Designing a minibinder against a bacterial thiamine-binding protein domain

The target is a thiamine-binding protein domain-containing protein from bacteria, and the sequence used here may represent a single domain of it. Its binding site consists of the exposed edge of a beta sheet and a neighboring helix, where hydrophobic and aromatic side chains lie among positively charged ones.

Target sequence: MANIIMALQVIPKVEESRIYEVVDEAIKVIAASGVPYEVGPMETTMEGEPDQLWEIIKEAQEACLRAGASRVMAYIKMDYVPTGSTIHEKIDKYRNKP

Starting design, a minibinder of 73 residues: DPDIEFDQTFRGRREDIEPEIRRALRENLDFDDDEVDSVAANLAAFAAPGAPVTARLVRMPGGIYFIIWEPNH

In silico complex, binder last:
């Protein structure tokens, strides 16, 4: 299956003072997953096979619920990587050496 | 999937599907007005007026929601 790039923004329903704490639990799940990822100011991007990424997102939302969120919404923006390339493969292209 | 409580896909120009998305959020996902406005604002940040969009709204058991935006040309 081709790899995709997916941007995730998790919105837990919790007290305002706890929002960042609860979102951090979702980020920890992504970090532990082993996929290439990058945490941005508004969203976290991940690269991998679609089925793997969907499971990670579900687990990340479940972590928010365990942390005390009454419900959790995720914004997901899909981006295609037409050749199925990884972040490592993209870096190697730019470092092309004879 | 056997656990999905609601799953609807919308395809069209942003301005055409936004009212349908707002209705589904309110009627099928039980979002309040502030939540509906927040989702609409997120869509507007994703896609310019007139842009073709594929959107998918999913509700899972346990209070888990997926809101998926895909660009089309």
């Amino acid at each position: 299956m081709a790899n995709i790039i997916m941007a995730l923004q998790v919105i837990p329903k919790v007290e305002e003072s706890r929002i960042y704490e609860v979102v951090d639990e979702a980020i920890k799940v992504i970090a532990a997953s082993g996929v290439p990822y990058e945490v941005g100011p508004m969203e976290t991007t991940m690269e991998g096979e679609p089925d793997q990424l969907w499971e990670i997102i579900k687990e990340a939302q479940e972590a928010c619920l365990r942390a005390g969120a009454s419900r959790v919404m995720a914004y997901i923006k899909m981006d295609y990587v037409p050749t199925g390339s990884t972040i490592h493969e993209k870096i190697d292209k730019y470092r092309n050496k004879p | 999937d056997p656990d999905i409580e609601f799953d609807q896909t919308f395809r069209g120009r942003r301005e055409d599907i936004e009212p349908e998305i707002r209705r589904a959020l309110r009627e099928n996902l039980d979002f309040d007005d502030d939540e509906v406005d927040s989702v609409a604002a997120n869509l507007a940040a994703f896609a310019a007026p007139g842009a073709p969009v594929t959107a998918r709204l999913v509700r899972m058991p346990g209070g888990i929601y997926f809101i998926i935006w895909e660009p089309n040309h």

All structures and outcomes described here are computed predictions, and none has been confirmed by experiment.

In the starting design, the binder's third strand extends the target's sheet: binder Gly63, Tyr65, Ile67 and Trp69 form backbone hydrogen bonds along target Val72, Ala74, Ile76 and Met78. On one face of this shared sheet, binder Ile64, Phe66 and Ile68 meet the target's helix. On the other, the binder's second helix and nearby Phe31 lie across target Arg71, Met73, Tyr75 and Lys77. Each trial makes one substitution in the parent sequence, meaning the best design so far, and is compared with it.

1. What happens when S38D puts an aspartate in the binder's second helix? Result: Predicted binding is essentially unchanged. Binder Ser38 makes a backbone hydrogen bond to target Tyr75, whereas Asp38 only grazes that residue. This suggests that the bond contributes little and that the position tolerates a negative charge. The starting design remains the parent sequence.

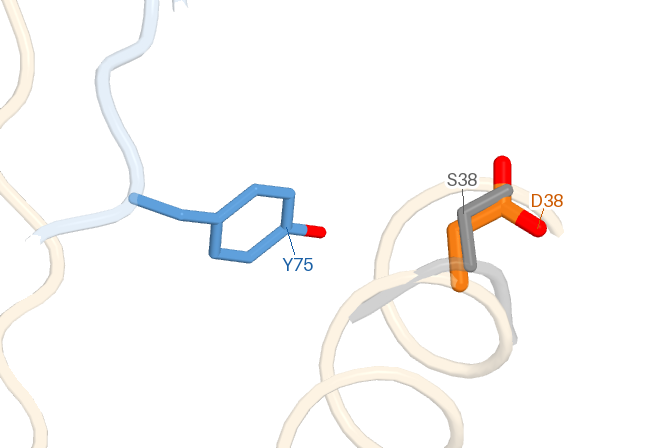
S38D beside target Tyr75, with the old side chain in gray, the new one in orange and the target residue in blue. In every panel, a dashed line is a polar contact in that particular model; the text follows the consensus of the predictions, so the two can differ.

2. How does the design respond to V39A, which shortens the next side chain in that helix? Result: The substitution is computed to be unfavorable and is dropped. Binder Val39 rests against target Met73 and Tyr75. Ala39 still touches Tyr75 and adds a backbone hydrogen bond to it, but no longer reaches Met73. Valine's branched, nonpolar side chain probably fills this space better.

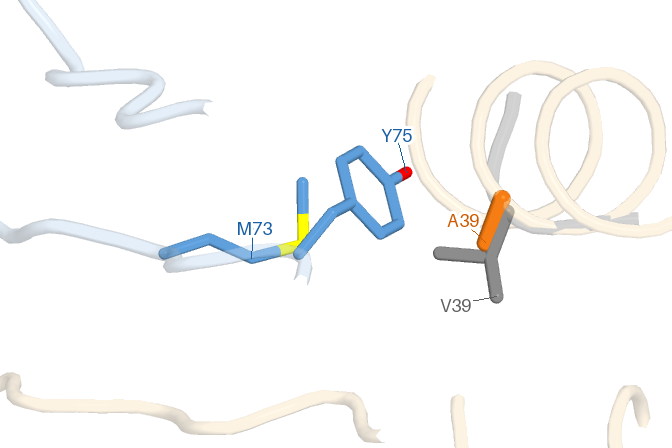
V39A with target Met73 and Tyr75.

3. What is the effect of N42E, which exchanges an amide for a longer acid in the second helix? Result: It is predicted to diminish binding sharply, so the parent sequence stands. Binder Asn42 and Glu42 both lie against target Tyr75, and the contacts alone do not explain the loss. One possibility is that a longer, charged side chain is hard to accommodate beside the aromatic ring.

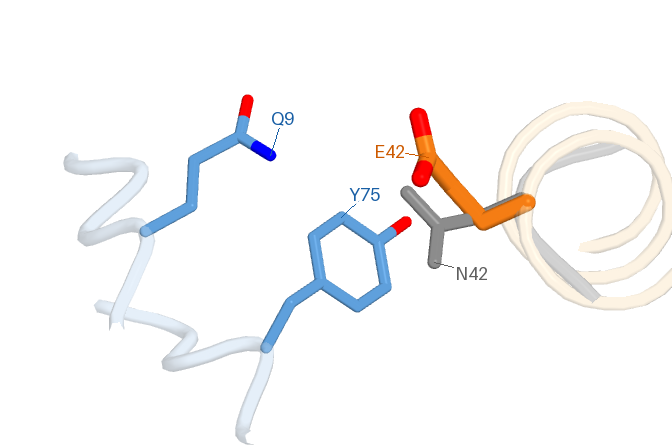
N42E with target Gln9 and Tyr75, the old binder superimposed on the new pose.

4. What does N42Q, a longer but neutral amide at the same position, do? Result: The modelled interface deteriorates, and Asn42 stays. Binder Gln42 keeps the contact with target Tyr75 and even adds a hydrogen bond to target Gln9. Since glutamine and glutamate both extend one carbon beyond asparagine, length may be their shared problem, with charge adding to the cost for glutamate.

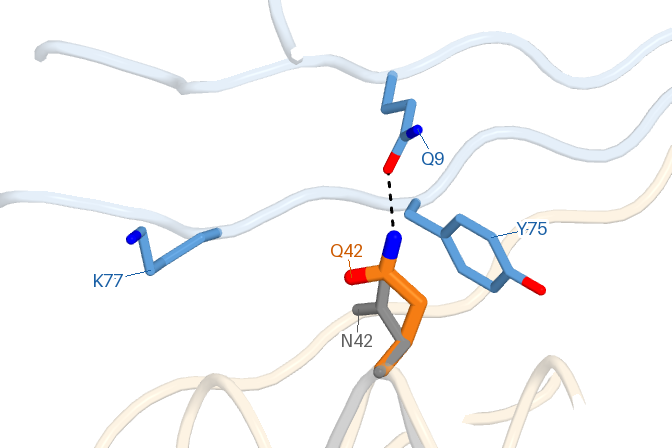
N42Q with target Gln9, Tyr75 and Lys77.

5. What follows when E35Y replaces an acid in the second helix with an aromatic ring? Result: The variant is expected to be a much weaker binder and is set aside. Binder Glu35 forms salt bridges with target Lys13 and Arg71. Neutral Tyr35 cannot, and it only brushes target Ile11, Pro12, Lys13 and Met73. The lost charge pairing is the likely cause.

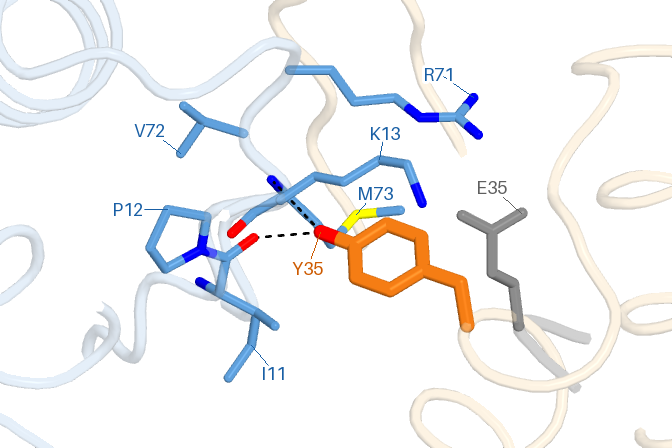
E35Y with target Ile11, Pro12, Lys13, Arg71, Val72 and Met73.

6. How does L29K, which places a lysine in the binder's first helix, affect the design? Result: It is computed to be unfavorable, so Leu29 is retained. Binder Leu29 has a glancing contact with target Arg71, while Lys29 has no consistent partner on the target. Elsewhere, binder Asp30 gains a backbone hydrogen bond to Arg71 and binder Met60 meets target Lys58, but these do not compensate. A positive charge may be unwelcome near Arg71, or the leucine may support the binder's own fold.

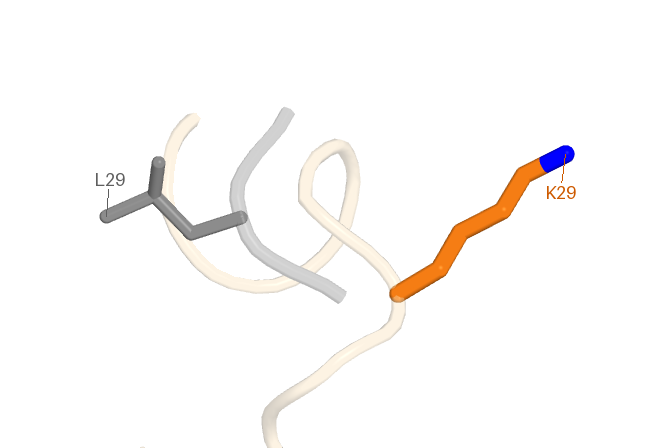
L29K, with the old binder superimposed on the new pose and no target residue near enough to be drawn.

7. What comes of Y65R, an arginine in the binder's third strand? Result: The substitution is predicted to diminish binding and is not kept. Like Tyr65, binder Arg65 pairs with the backbone of target Val72 and Ala74 and lies against target Arg71 and Met73. However, it loses a backbone hydrogen bond to target Gln61 and brings a positive charge close to Arg71. Losing the ring and that bond may both matter, with repulsion a plausible further cost.

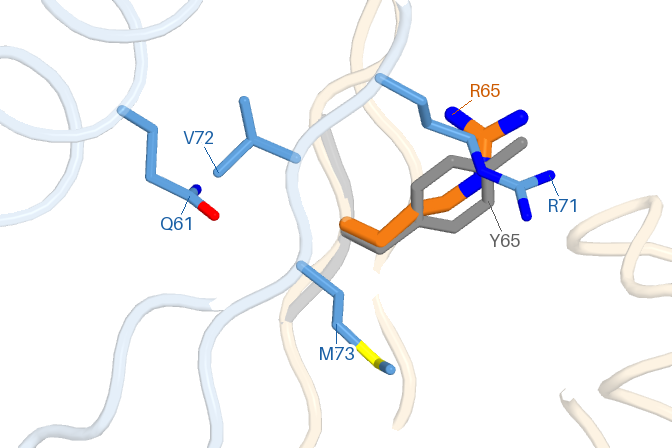
Y65R with target Gln61, Arg71, Val72 and Met73.

8. What happens when E70M trades an acid for a methionine late in the third strand? Result: The modelled interface improves, and this variant becomes the parent sequence. Binder Glu70 and Met70 both contact target Met78, so the partner is the same but the chemistry differs. A flexible, nonpolar side chain probably suits that methionine better than a carboxylate, which is costly to shield from water.

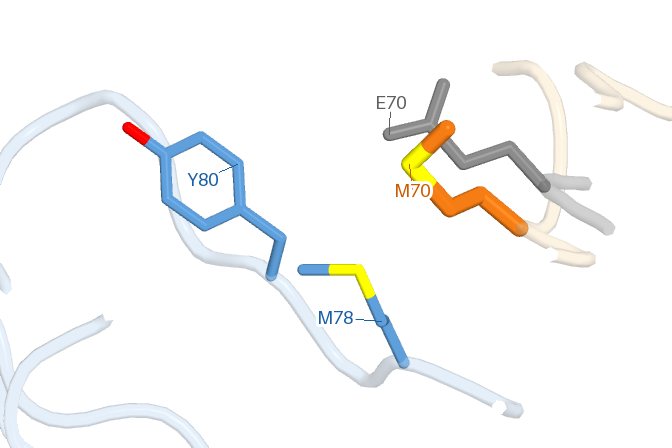
E70M with target Met78 and Tyr80.

9. What is the effect of D3T, in the loop at the binder's amino terminus? Result: A weaker binder is expected, and Asp3 stays. Binder Asp3 sits just within reach of target Lys58, whereas Thr3 makes no lasting target contact. The loss comes despite new hydrogen bonds from binder Ser38 and Val39 to target Tyr75 and from binder Asn42 to target Gln9. Because charges attract over a distance, the aspartate may help without forming a close salt bridge.

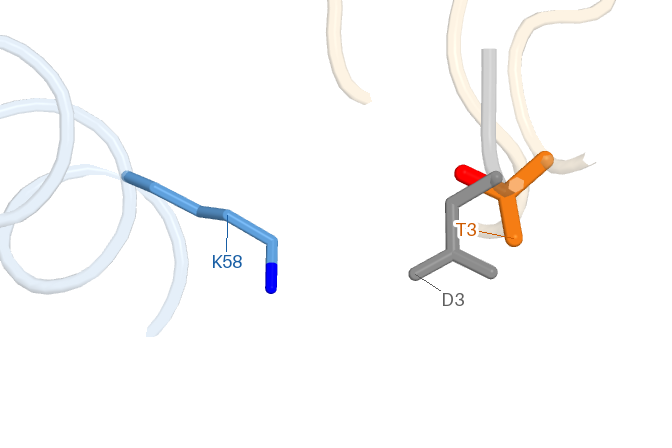
D3T with target Lys58.

10. How does the design fare with I68M, which swaps one hydrophobic side chain for another in the third strand? Result: The change is computed to be unfavorable and is discarded. In the parent sequence, binder Ile68 nestles against target Trp54, Ile76 and Met78, and Met68 meets the same residues. The contacts therefore give no clear reason. Isoleucine branches next to the backbone, which favors strands, and its compact shape may fit this patch better.

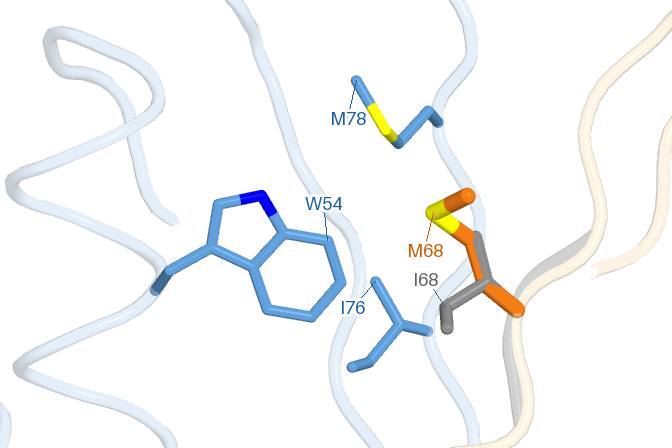
I68M with target Trp54, Ile76 and Met78.

11. What does V39R do by bringing a long, charged side chain into the second helix? Result: The modelled interface deteriorates greatly, and Val39 is retained. Binder Val39 contacts target Met73 and Tyr75, but Arg39 keeps only Met73, and the binder shifts on the target. Binder Gly63 loses its backbone pairing with target Val72. Binder Ile64 leaves target Gln61 and Leu65, instead pairing with Val72 and Ala74 and touching Met73. Taken with V39A, this suggests that the position needs a nonpolar side chain of about valine's size.

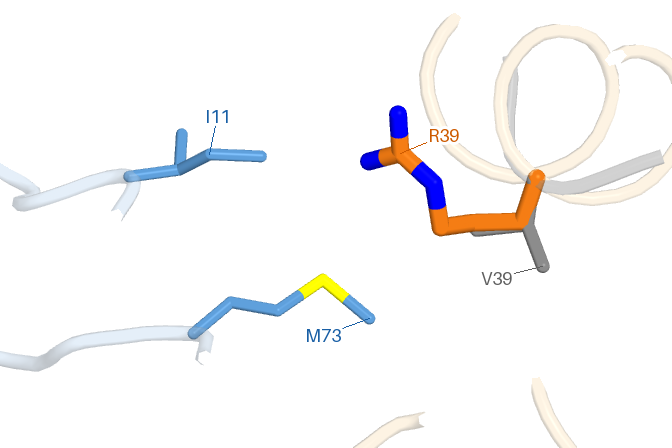
V39R with target Ile11 and Met73, the old binder superimposed on the new pose.

12. What follows from Y65S, which keeps a hydroxyl group in the third strand but removes the ring? Result: It is predicted to diminish binding, leaving the parent sequence as it is. Binder Ser65 preserves the backbone pairing with target Val72 and Ala74 and the contact with Met73. It loses tyrosine's contact with target Arg71 and the hydrogen bond to Gln61, although binder Asp30 gains a backbone hydrogen bond to Arg71. As neither serine nor arginine matches tyrosine, the ring and the Gln61 bond appear to add something beyond strand pairing.

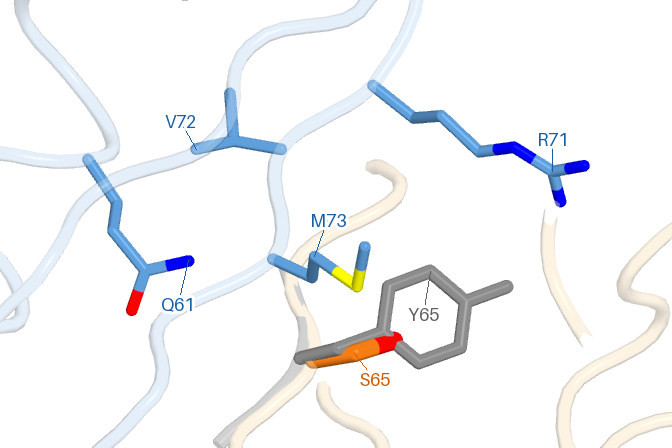
Y65S with target Gln61, Arg71, Val72 and Met73.

13. How does I64V, which trims one carbon from a third-strand side chain, affect the interface? Result: The variant is expected to be a weaker binder and is not carried forward. Binder Ile64 leans on Gln61 and Leu65 of the target's helix, while Val64 contacts target Gln61 and Val72. Binder Phe66 also trades target Lys58 for Gln61, and binder Asn42 gains a hydrogen bond to target Gln9. Isoleucine's extra reach toward hydrophobic Leu65 probably makes the difference.

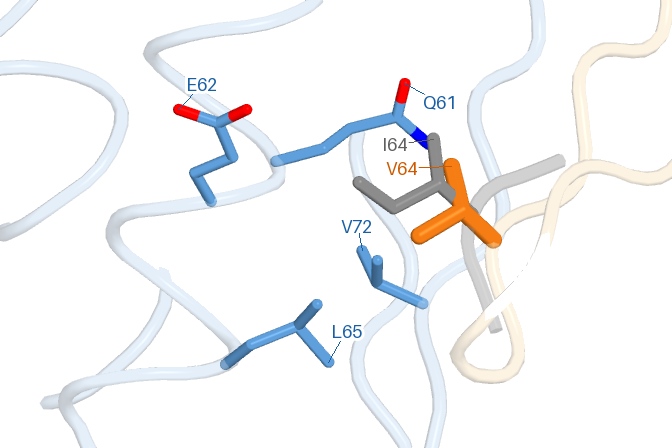
I64V with target Gln61, Glu62, Leu65 and Val72.

14. What happens when I68Y introduces an aromatic side chain into the third strand? Result: The substitution is computed to be strongly unfavorable, so Ile68 stays. Binder Tyr68 touches target Trp54, Ile76 and Met78 just as isoleucine does, and binder Asn42 gains a hydrogen bond to target Gln9, so lost contacts do not account for the outcome. Together with I68M, it points to shape, with the bulky, polar-tipped ring presumably fitting even less well than methionine.

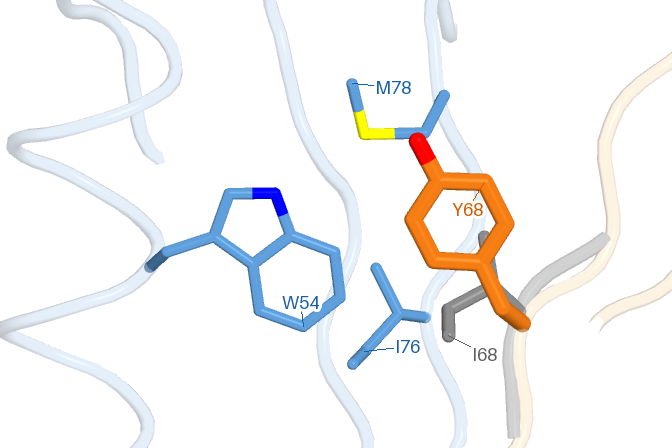
I68Y with target Trp54, Ile76 and Met78.

15. What is the effect of F31W, a larger ring in the loop between the binder's first and second helices? Result: The modelled interface deteriorates, and Phe31 is kept. Binder Phe31 sits against target Met73, and Trp31 reaches Arg71 as well. Binder Asn42 gains a hydrogen bond to target Gln9, while binder Phe66 picks up target Ala74 but loses Ile57 and Lys58. The larger ring may disturb how the binder seats against the target's helix.

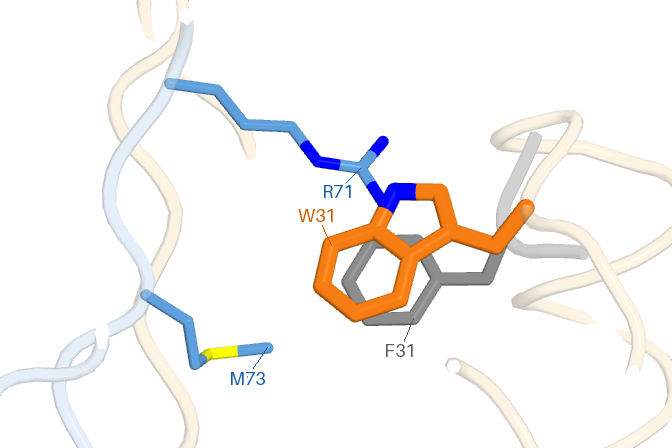
F31W with target Arg71 and Met73.

16. What does P71A do at the end of the binder's third strand? Result: It is predicted to boost binding and joins E70M in the parent sequence. Binder Pro71 only skims target Met78, whereas Ala71 forms a hydrogen bond with it, backbone to backbone. Proline lacks the amide hydrogen needed to donate such a bond, so alanine probably helps by extending the strand pairing. The gain comes even though binder Ile68 loses its contact with Met78.

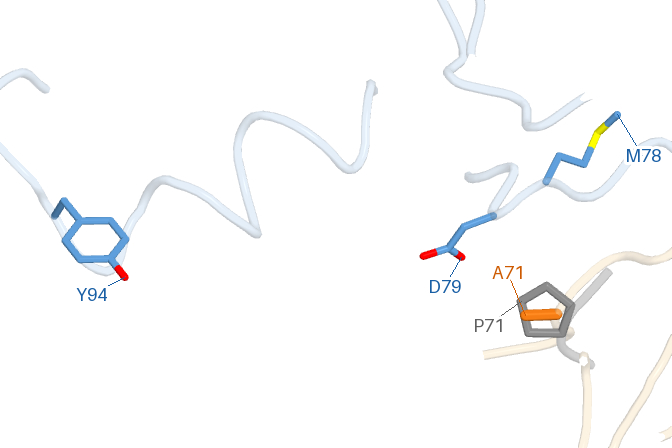
P71A with target Met78, Asp79 and Tyr94.

The best design overall carries E70M and P71A. It is expected to be a much stronger binder than the starting design, and its interface is predicted with confidence.

Final design: DPDIEFDQTFRGRREDIEPEIRRALRENLDFDDDEVDSVAANLAAFAAPGAPVTARLVRMPGGIYFIIWMANH

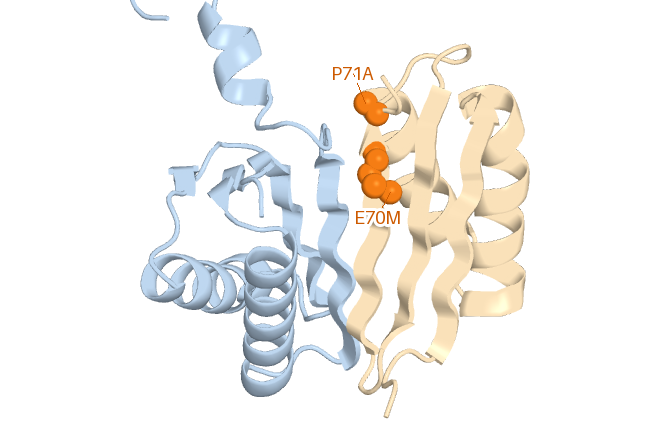
The whole final complex, with the target in pale blue, the binder in pale orange and the side chains changed by E70M and P71A as orange spheres.

For this target, the predictions favor a binder strand that pairs with the sheet edge all the way from target Val72 to Met78. Binder Gly63, Tyr65, Ile67, Trp69 and Ala71 supply that pairing, with alanine preferred to proline at position 71 and nonpolar methionine preferred to glutamate at position 70. Facing the target's helix, isoleucine is favored at binder positions 64 and 68, on either side of Phe66. On the other face, the favored binder residues are acidic Glu35 for target Lys13 and Arg71, aromatic Tyr65 and Phe31 for target Arg71 and Met73, and compact, uncharged Val39 and Asn42 for target Tyr75. Binder Gly63, Phe66, Ile67 and Trp69 are never varied, so their roles rest on modelled contacts alone.

The predictions disfavor removing the binder's acids near target Lys13, Arg71 and Lys58, adding positive charge near Arg71, and resizing the side chains at binder positions 31, 39, 42, 64 and 68. An extra hydrogen bond or contact is not enough in itself, since several variants gain one and are still predicted to bind more weakly.